Editing an antibody against Spiroplasma SepF

The starting design is an antibody Fv modelled against the cell division inhibitor SepF from an unclassified Spiroplasma, possibly just one domain of it. All structures and effects here are computed, with no laboratory measurement.

Target: MENLETFDIDRINHFIPKEYNDVKNMAVTLKKFKTISINFSDLSSKDKIRVLDFMMGVMYALNGTYNKITKNIYVIEL

Starting design: VH: QVQLQQSGTELMRPGASVKISCKAFGYTFTDYVMNWMKQRPGQGLDWIGYIDPDDGDTTNNRKFKGKATLTVDRSSSTAYMELSSLTSEDSAVYYCARTMEDTLILKYWGQGTLVTVSA VL: DIVLTQSPTYLAVSLGQRATISCRASESVSLLEVSFLHWYQQKPGQPPKLLIYRGSILASGIPARFSGSGSRTDFTLTINPVETDDVATYYCQQHFTVQLTFGSGTKLEIK

Predicted starting complex, target first:
């Protein structure tokens, strides 16, 4: 079991994507570290749904779960 | 139960405009984008575009720019598509469709609206 | 735009046998092993019905005799065993790009 302080501060990779192509780094990071958080507030509504759709696909393929914290903040865990 | 109810058959003349509706039931209308598709008789499907009812923002197929205009009425939970300058090539069945939650995967479809433009 | 080419255009299969329908994309519709390719069944006078999404995931309420496989540019819908209720036209569809496209369609008949 990893240190909880590390997970609470340094291990939660928080992303604020600016464009759709940012999904590649988010997916790689999710696979490696098993948890990410995503703040969609800097994306247009059309890019938001595309990024969200892709990350739901990654989560599903890896048997993960997600939590919608707010309208624009999601946490995905594997 | 998610349901999409489309308006009825439209018999139109060339050059006219038509506005067809898609009324949503059983879910929060503003939480999901609404897509529109065209299917000419005996042919495949063409995607027209989708609209986000929360802010009215649209994403459109380039082939339908200037032909189709997508709008919503949030108070009645109804999406609309207006087709302008009708020709016989616009004769088709038109479908609305809602996505699965948090995806762009088309899951829930309306029954279709037949538009016929007399030559 | 991504062109989806289905083969065959027409397919006649004996009741109880396996039907195999191909969808080939003009460019990859997969990223990091996530596929943006879906399959629909459409009967005359009805809207399309989602069968398989993300290449291989069976939609809710769809019988297990439907399955999907493939990735990137080559995808397959398999119906095994074929039943009379399966007489329909089948379409693949992608939303890998903003410009959504549908395949040309495959009409399945019982022979």
């Amino acid at each position: 079991m990893e240190n909880l302080e590390t997970f609470d501060i340094d291990r939660i990779n928080h992303f604020i994507p600016k464009e759709y192509n940012d999904v590649k780094n988010m997916a790689v990071t999710l696979k490696k570290f098993k948890t990410i958080s995503i703040n969609f507030s800097d994306l247009s509504s059309k890019d938001k749904i595309r990024v969200l759709d892709f990350m739901m696909g990654v989560m599903y393929a890896l048997n993960g779960t997600y939590n919608k914290i707010t309208k624009n903040i999601y946490v995905i865990e594997l | 139960q998610v349901q999409l109810q489309q308006s009825g058959t439209e018999l139109m003349r060339p050059g006219a405009s038509v506005k067809i509706s898609c009324k949503a039931f059983g879910y929060t209308f503003t939480d999901y984008v609404m897509n529109w598709m065209k299917q000419r008789p005996g042919q495949g499907l063409d995607w027209i575009g989708y609209i986000d009812p929360d802010d009215g923002d649209t994403t459109n197929n380039r082939k339908f720019k200037g032909k189709a205009t997508l709008t919503v009425d949030r108070s009645s939970s109804t999406a609309y598509m207006e087709l302008s300058s009708l020709t016989s090539e616009d004769s088709a069945v038109y479908y609305c469709a809602r996505t699965m939650e948090d995806t762009l995967i088309l899951k829930y479809w309306g029954q279709g609206t037949l538009v016929t433009v007399s030559a | 735009d991504i062109v989806l080419t289905q083969s065959p255009t027409y397919l006649a299969v004996s009741l109880g046998q396996r039907a195999t329908i191909s969808c080939r994309a003009s460019e990859s519709v997969s990223l990091l092993e996530v596929s943006f390719l879906h399959w629909y069944q459409q009967k005359p006078g009805q809207p399309p019905k989602l069968l398989i999404y993300r290449g291989s995931i069976l939609a809710s309420g769809i019988p297990a005799r439907f399955s999907g496989s493939g990735s990137r540019t080559d995808f397959t819908l398999t119906i095994n065993p074929v039943e009379t209720d399966d007489v329909a036209t089948y379409y693949c569809q992608q939303h890998f790009t903003v410009q959504l496209t549908f395949g040309s369609g495959t009409k399945l008949e019982i022979k």

H: and L: mark the heavy and light chains, each numbered sequentially; unprefixed residues belong to the target. CDR-H3 lies against a target helix, with H:Leu104 on Ile49, Arg50 and Asp53, while H:Asp102 reaches two strand tyrosines. CDR-H2 meets Ser45, Lys46 and the loop residue Lys71. The light chain covers the helix from Arg50 to Tyr60, with CDR-L1 gathered around Phe54. Each mutant is compared with the parent, the best design so far.

Q: Do H:D102S and L:V34L weaken or strengthen predicted binding?

A: They weaken it sharply, leaving no reliable binding mode. H:Asp102 hydrogen-bonds to Tyr66 and Tyr74 and rests against Leu52 and Met56; L:Val34 in CDR-L1 fits against Phe54, Gly57 and Val58. Serine may be too short, or leucine too bulky.

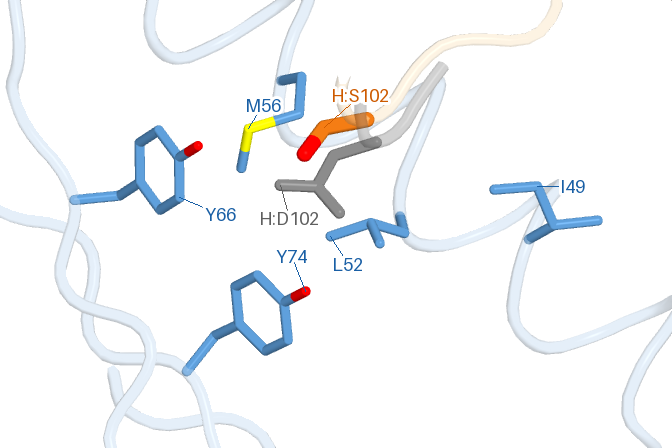
H:D102S overlaid on the parent's pose near Leu52, Met56, Tyr66 and Tyr74, with the old side chain gray, the new one orange and target residues blue. Throughout, dashed lines are the polar contacts of just the one model drawn; the text follows the consensus of the predictions, so the two can differ.

Q: Are H:L104N and H:I105K bad news for predicted binding?

A: Yes, it suffers badly, and the antibody's placement becomes uncertain. Asparagine puts a polar group where H:Leu104 lies along the helix, and lysine adds charge where H:Ile105 only grazes Asp53. Either could be responsible.

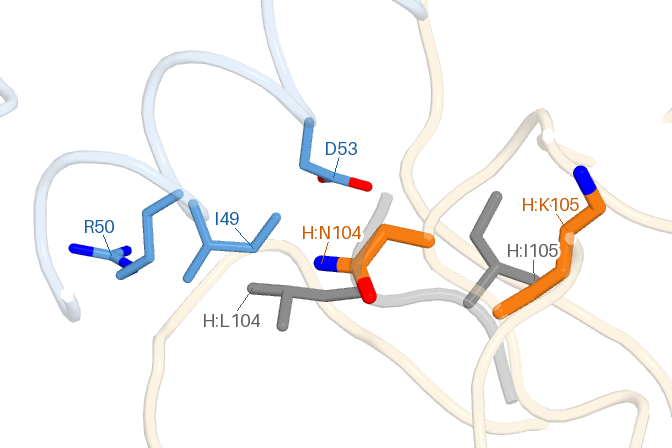
H:L104N and H:I105K overlaid on the parent's pose beside Ile49, Arg50 and Asp53.

Q: Which way does predicted affinity move with H:Y50S and H:I105V?

A: Far downward, with no dependable complex. H:Tyr50 in CDR-H2 only brushes Lys46 and Ile49, and H:Ile105 is similarly peripheral, so contacts explain little. Shrinking both might remove support for the binding loops.

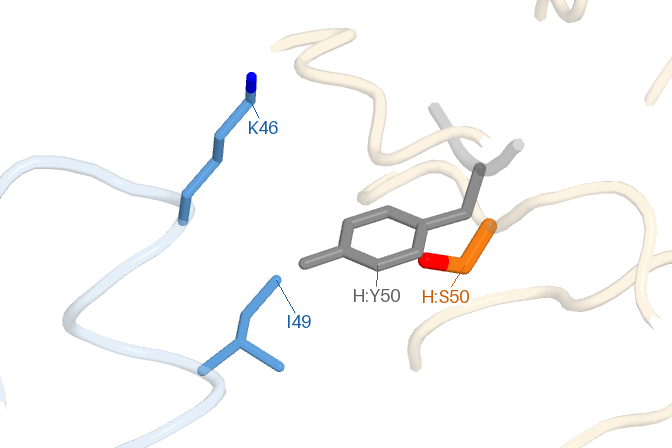
H:Y50S with Lys46 and Ile49.

Q: Do H:K107L and L:H95N strengthen or weaken modelled binding?

A: They weaken it greatly, and the pose becomes doubtful. H:Lys107 in CDR-H3 has no lasting target contact, whereas L:His95 in CDR-L3 leans on Asp53 and hydrogen-bonds to it. The shorter asparagine may miss that partner, though the edits are not tested apart.

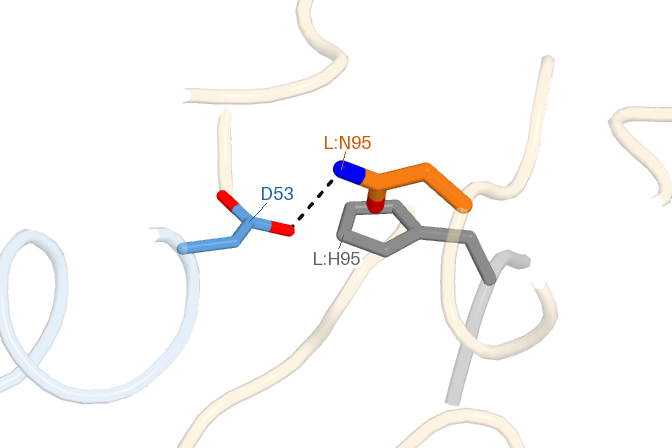
L:H95N with Asp53.

Q: Is H:T103L bad news in the prediction?

A: Yes, very: the antibody no longer has a convincing placement. H:Thr103 only skims Ile49 and Asp53, but it sits between two closely engaged CDR-H3 residues. Leucine may crowd this spot or alter the loop's shape.

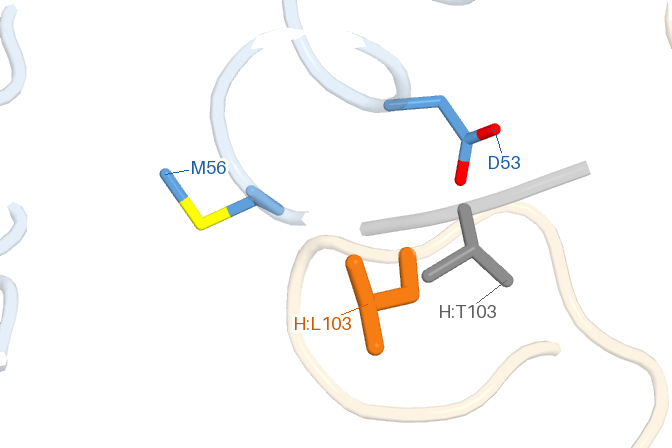
H:T103L with Asp53 and Met56.

Q: Where does expected affinity go with H:D102Y and L:R54K?

A: Steeply down, without a trustworthy pose. A large ring replaces the aspartate that bonds to Tyr66 and Tyr74, while lysine keeps the charge of L:Arg54, which lies over Gly57 from CDR-L2. Both replacements of H:Asp102 fare poorly, suggesting its carboxylate matters, but each comes with a second edit.

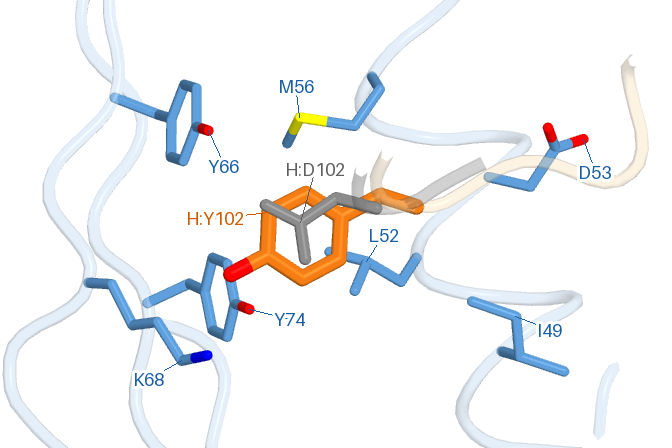
H:D102Y overlaid on the parent's pose among Leu52, Asp53, Met56, Tyr66 and Tyr74.

Q: Does H:T103Q weaken or strengthen computed binding?

A: It weakens it severely, again leaving the complex unresolved. Glutamine is polar and leucine is not, yet both fall far short of threonine. The position probably needs a compact side chain, perhaps one branched near the backbone.

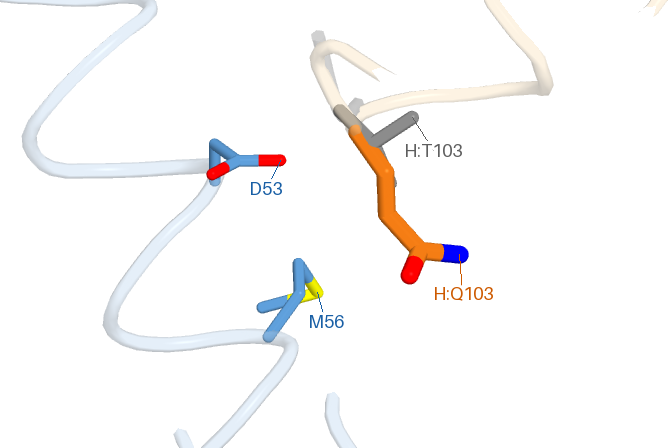
H:T103Q overlaid on the parent's pose beside Asp53 and Met56.

Q: Do H:D57I and H:L104Y spell trouble for predicted binding?

A: Yes, it plunges, and no clear arrangement emerges. Isoleucine removes a negative charge at the edge of Ser45 and Lys46, in CDR-H2. Tyrosine may be too large for the place H:Leu104 fills between Ile49, Arg50 and Asp53. The blame cannot be divided.

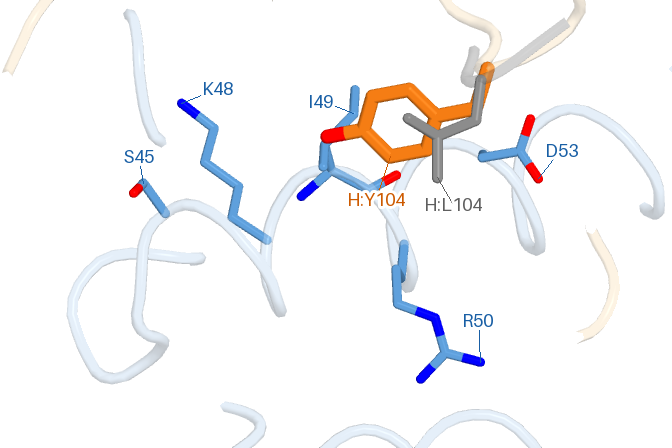
H:D57I's companion edit H:L104Y, overlaid on the parent's pose near Ile49, Arg50 and Asp53.

Q: In which direction do H:Y50W and L:L31I move modelled affinity?

A: Downward. Tryptophan presses on Lys46 and Ile49 more fully than tyrosine, L:Ile31 keeps Phe54 and adds Lys24, and H:Asp52 gains a hydrogen bond to Ser45. However, L:Leu32 loses Lys24 and Phe54, and H:Asp102 loses Met56. The local gains seem to come at the expense of the surrounding fit.

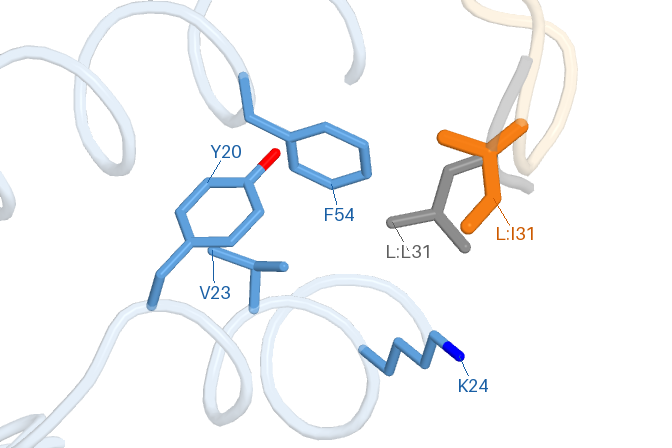
L:L31I with Tyr20, Val23, Lys24 and Phe54.

Q: Does H:L104V strengthen or weaken predicted binding?

A: It weakens it drastically, and the model cannot settle the complex. Valine is hydrophobic too, but shorter and branched nearer the backbone. It may fail to span Ile49 and Arg50, or disturb this position's backbone hydrogen bond to Asp53. With asparagine and tyrosine also in losing mutants, leucine's shape appears important.

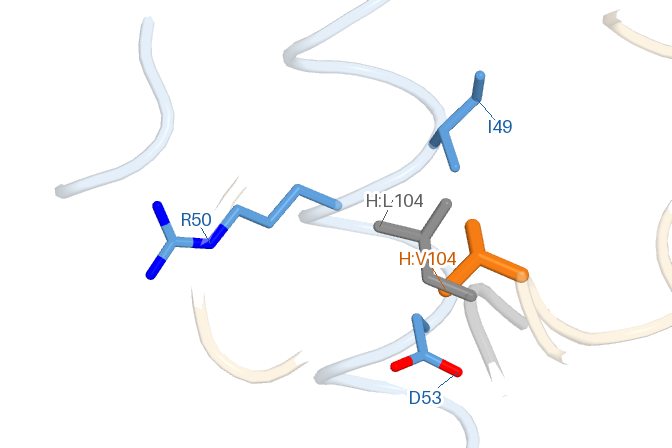
H:L104V with Ile49, Arg50 and Asp53.

Q: Are L:Y53F and L:V98Q bad news for expected binding?

A: No, good news: it rises, and this mutant becomes the parent. The framework residue L:Tyr53 has no stable target contact, whereas phenylalanine, lacking the hydroxyl, settles against Tyr60. In CDR-L3, glutamine lies against Arg50 as valine did. The new aromatic contact is a plausible cause, though not isolated.

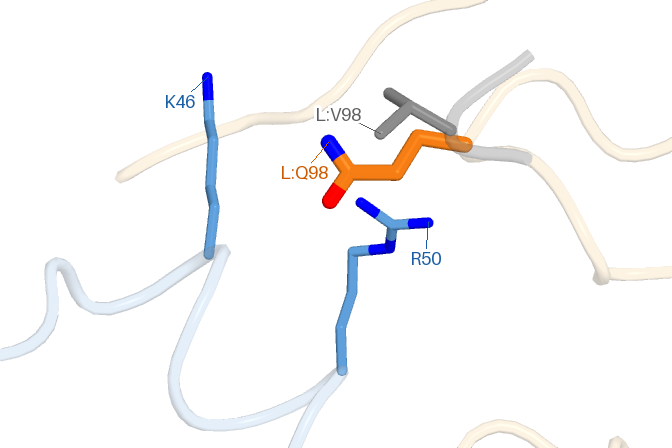
L:V98Q with Lys46 and Arg50.

Q: Which way do H:E101Q and L:S35I take predicted affinity?

A: Strongly upward, and both are carried forward. Position 101 in CDR-H3 only brushes Tyr66 before and after, and position 35 in CDR-L1 stays out of steady contact. Elsewhere, L:Gln98 gains a hydrogen bond to Arg50. The contacts hardly explain so large a gain; removing a charge beside H:Asp102 or steadying CDR-L1 might.

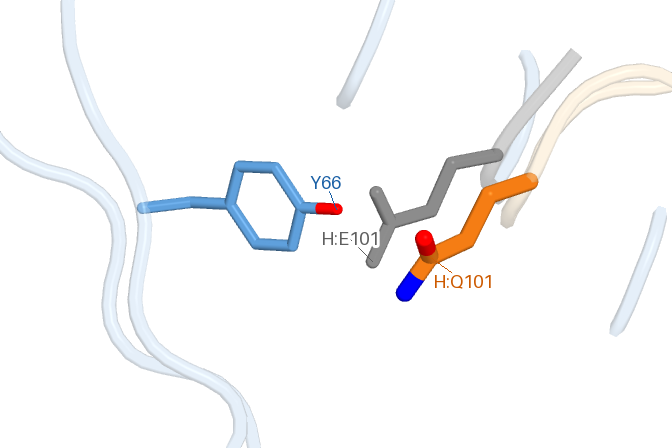
H:E101Q with Tyr66.

Q: Does L:Q98G weaken or strengthen modelled binding?

A: Neither; it is about steady, and the parent stays. Glycine gives up the hydrogen bond and most of the contact with Arg50, and H:Leu104 also loses that residue. The backbone of L:Phe96 bonds to Arg50 instead, perhaps compensating. The glutamine side chain looks dispensable.

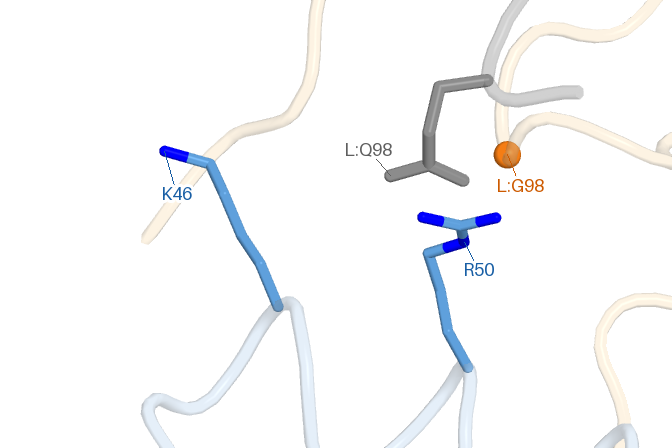
L:Q98G with Lys46 and Arg50.

Q: Is H:D52I bad news for computed binding?

A: No, it improves, making this the new parent. H:Asp52 in CDR-H2 only grazes Ser45, whereas isoleucine sits against Ser45 and Lys46, and H:Asp57 now rests on Lys46 too. L:Gln98 loses its hydrogen bond to Arg50. Lysine has a long hydrocarbon stem, which probably explains why a nonpolar neighbour suits it.

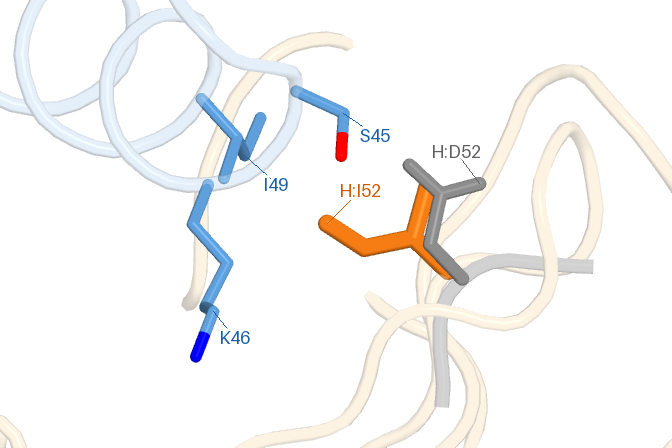
H:D52I with Ser45, Lys46 and Ile49.

Q: Where does predicted affinity move with H:D55A and L:F96L?

A: Essentially nowhere, so neither edit is kept. Alanine in CDR-H2 drops the hydrogen bond to Ser45, and H:Asp57 loses its salt bridge to Lys46. Leucine in CDR-L3 touches Arg50 as lightly as phenylalanine does. These polar links may be worth little because water can replace them.

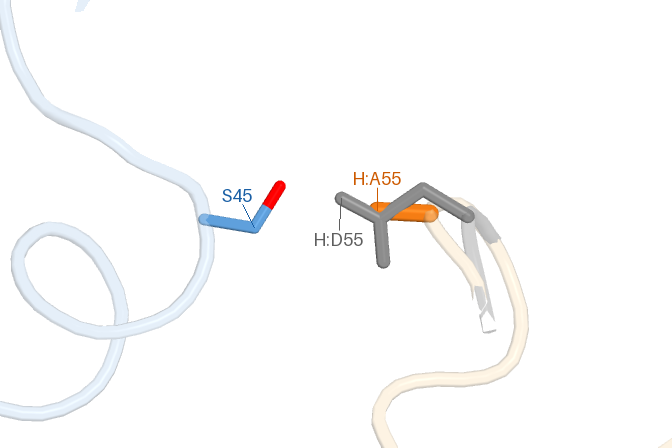
H:D55A with Ser45.

The best design overall carries H:D52I, H:E101Q, L:S35I, L:Y53F and L:V98Q. Its interface is confidently modelled, and its predicted binding is far better than the start's.

Final design: VH: QVQLQQSGTELMRPGASVKISCKAFGYTFTDYVMNWMKQRPGQGLDWIGYIIPDDGDTTNNRKFKGKATLTVDRSSSTAYMELSSLTSEDSAVYYCARTMQDTLILKYWGQGTLVTVSA VL: DIVLTQSPTYLAVSLGQRATISCRASESVSLLEVIFLHWYQQKPGQPPKLLIFRGSILASGIPARFSGSGSRTDFTLTINPVETDDVATYYCQQHFTQQLTFGSGTKLEIK

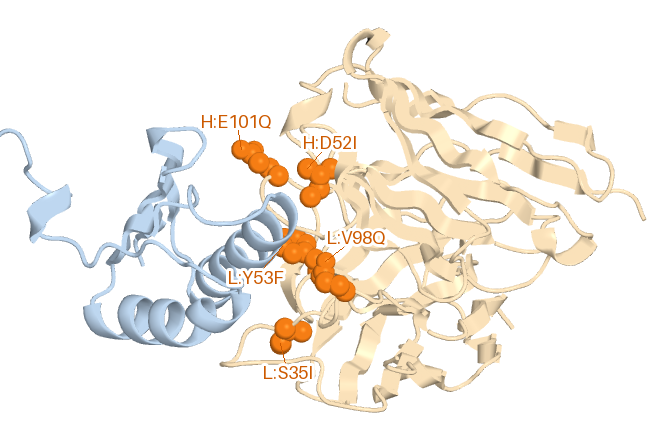
The whole final complex, with the target pale blue, the binder pale orange and the side chains changed from the start as orange spheres.

The predictions favor a closely fitted CDR-H3 against the helix around Asp53. Single edits support a compact threonine at H:103 and leucine at H:104. Paired edits suggest, less firmly, keeping H:Asp102 for Tyr66 and Tyr74, and L:His95 for Asp53. In the final model, L:Arg54 also forms a salt bridge with Asp53, and L:Leu31, L:Leu32, L:Val34 and L:Phe36 make a hydrophobic cover for Phe54.

Around that core, the predictions favor isoleucine at H:52 against Ser45 and Lys46. They also favor L:Phe53, beside Tyr60, together with L:Gln98, and H:Gln101 together with L:Ile35, though credit within each pair is unsettled. Positions H:55, L:96 and L:98 appear tolerant. Avoid enlarging H:103, reshaping H:104, or adding contacts that displace their neighbours, and do not assume that a residue is free to change because it makes little contact.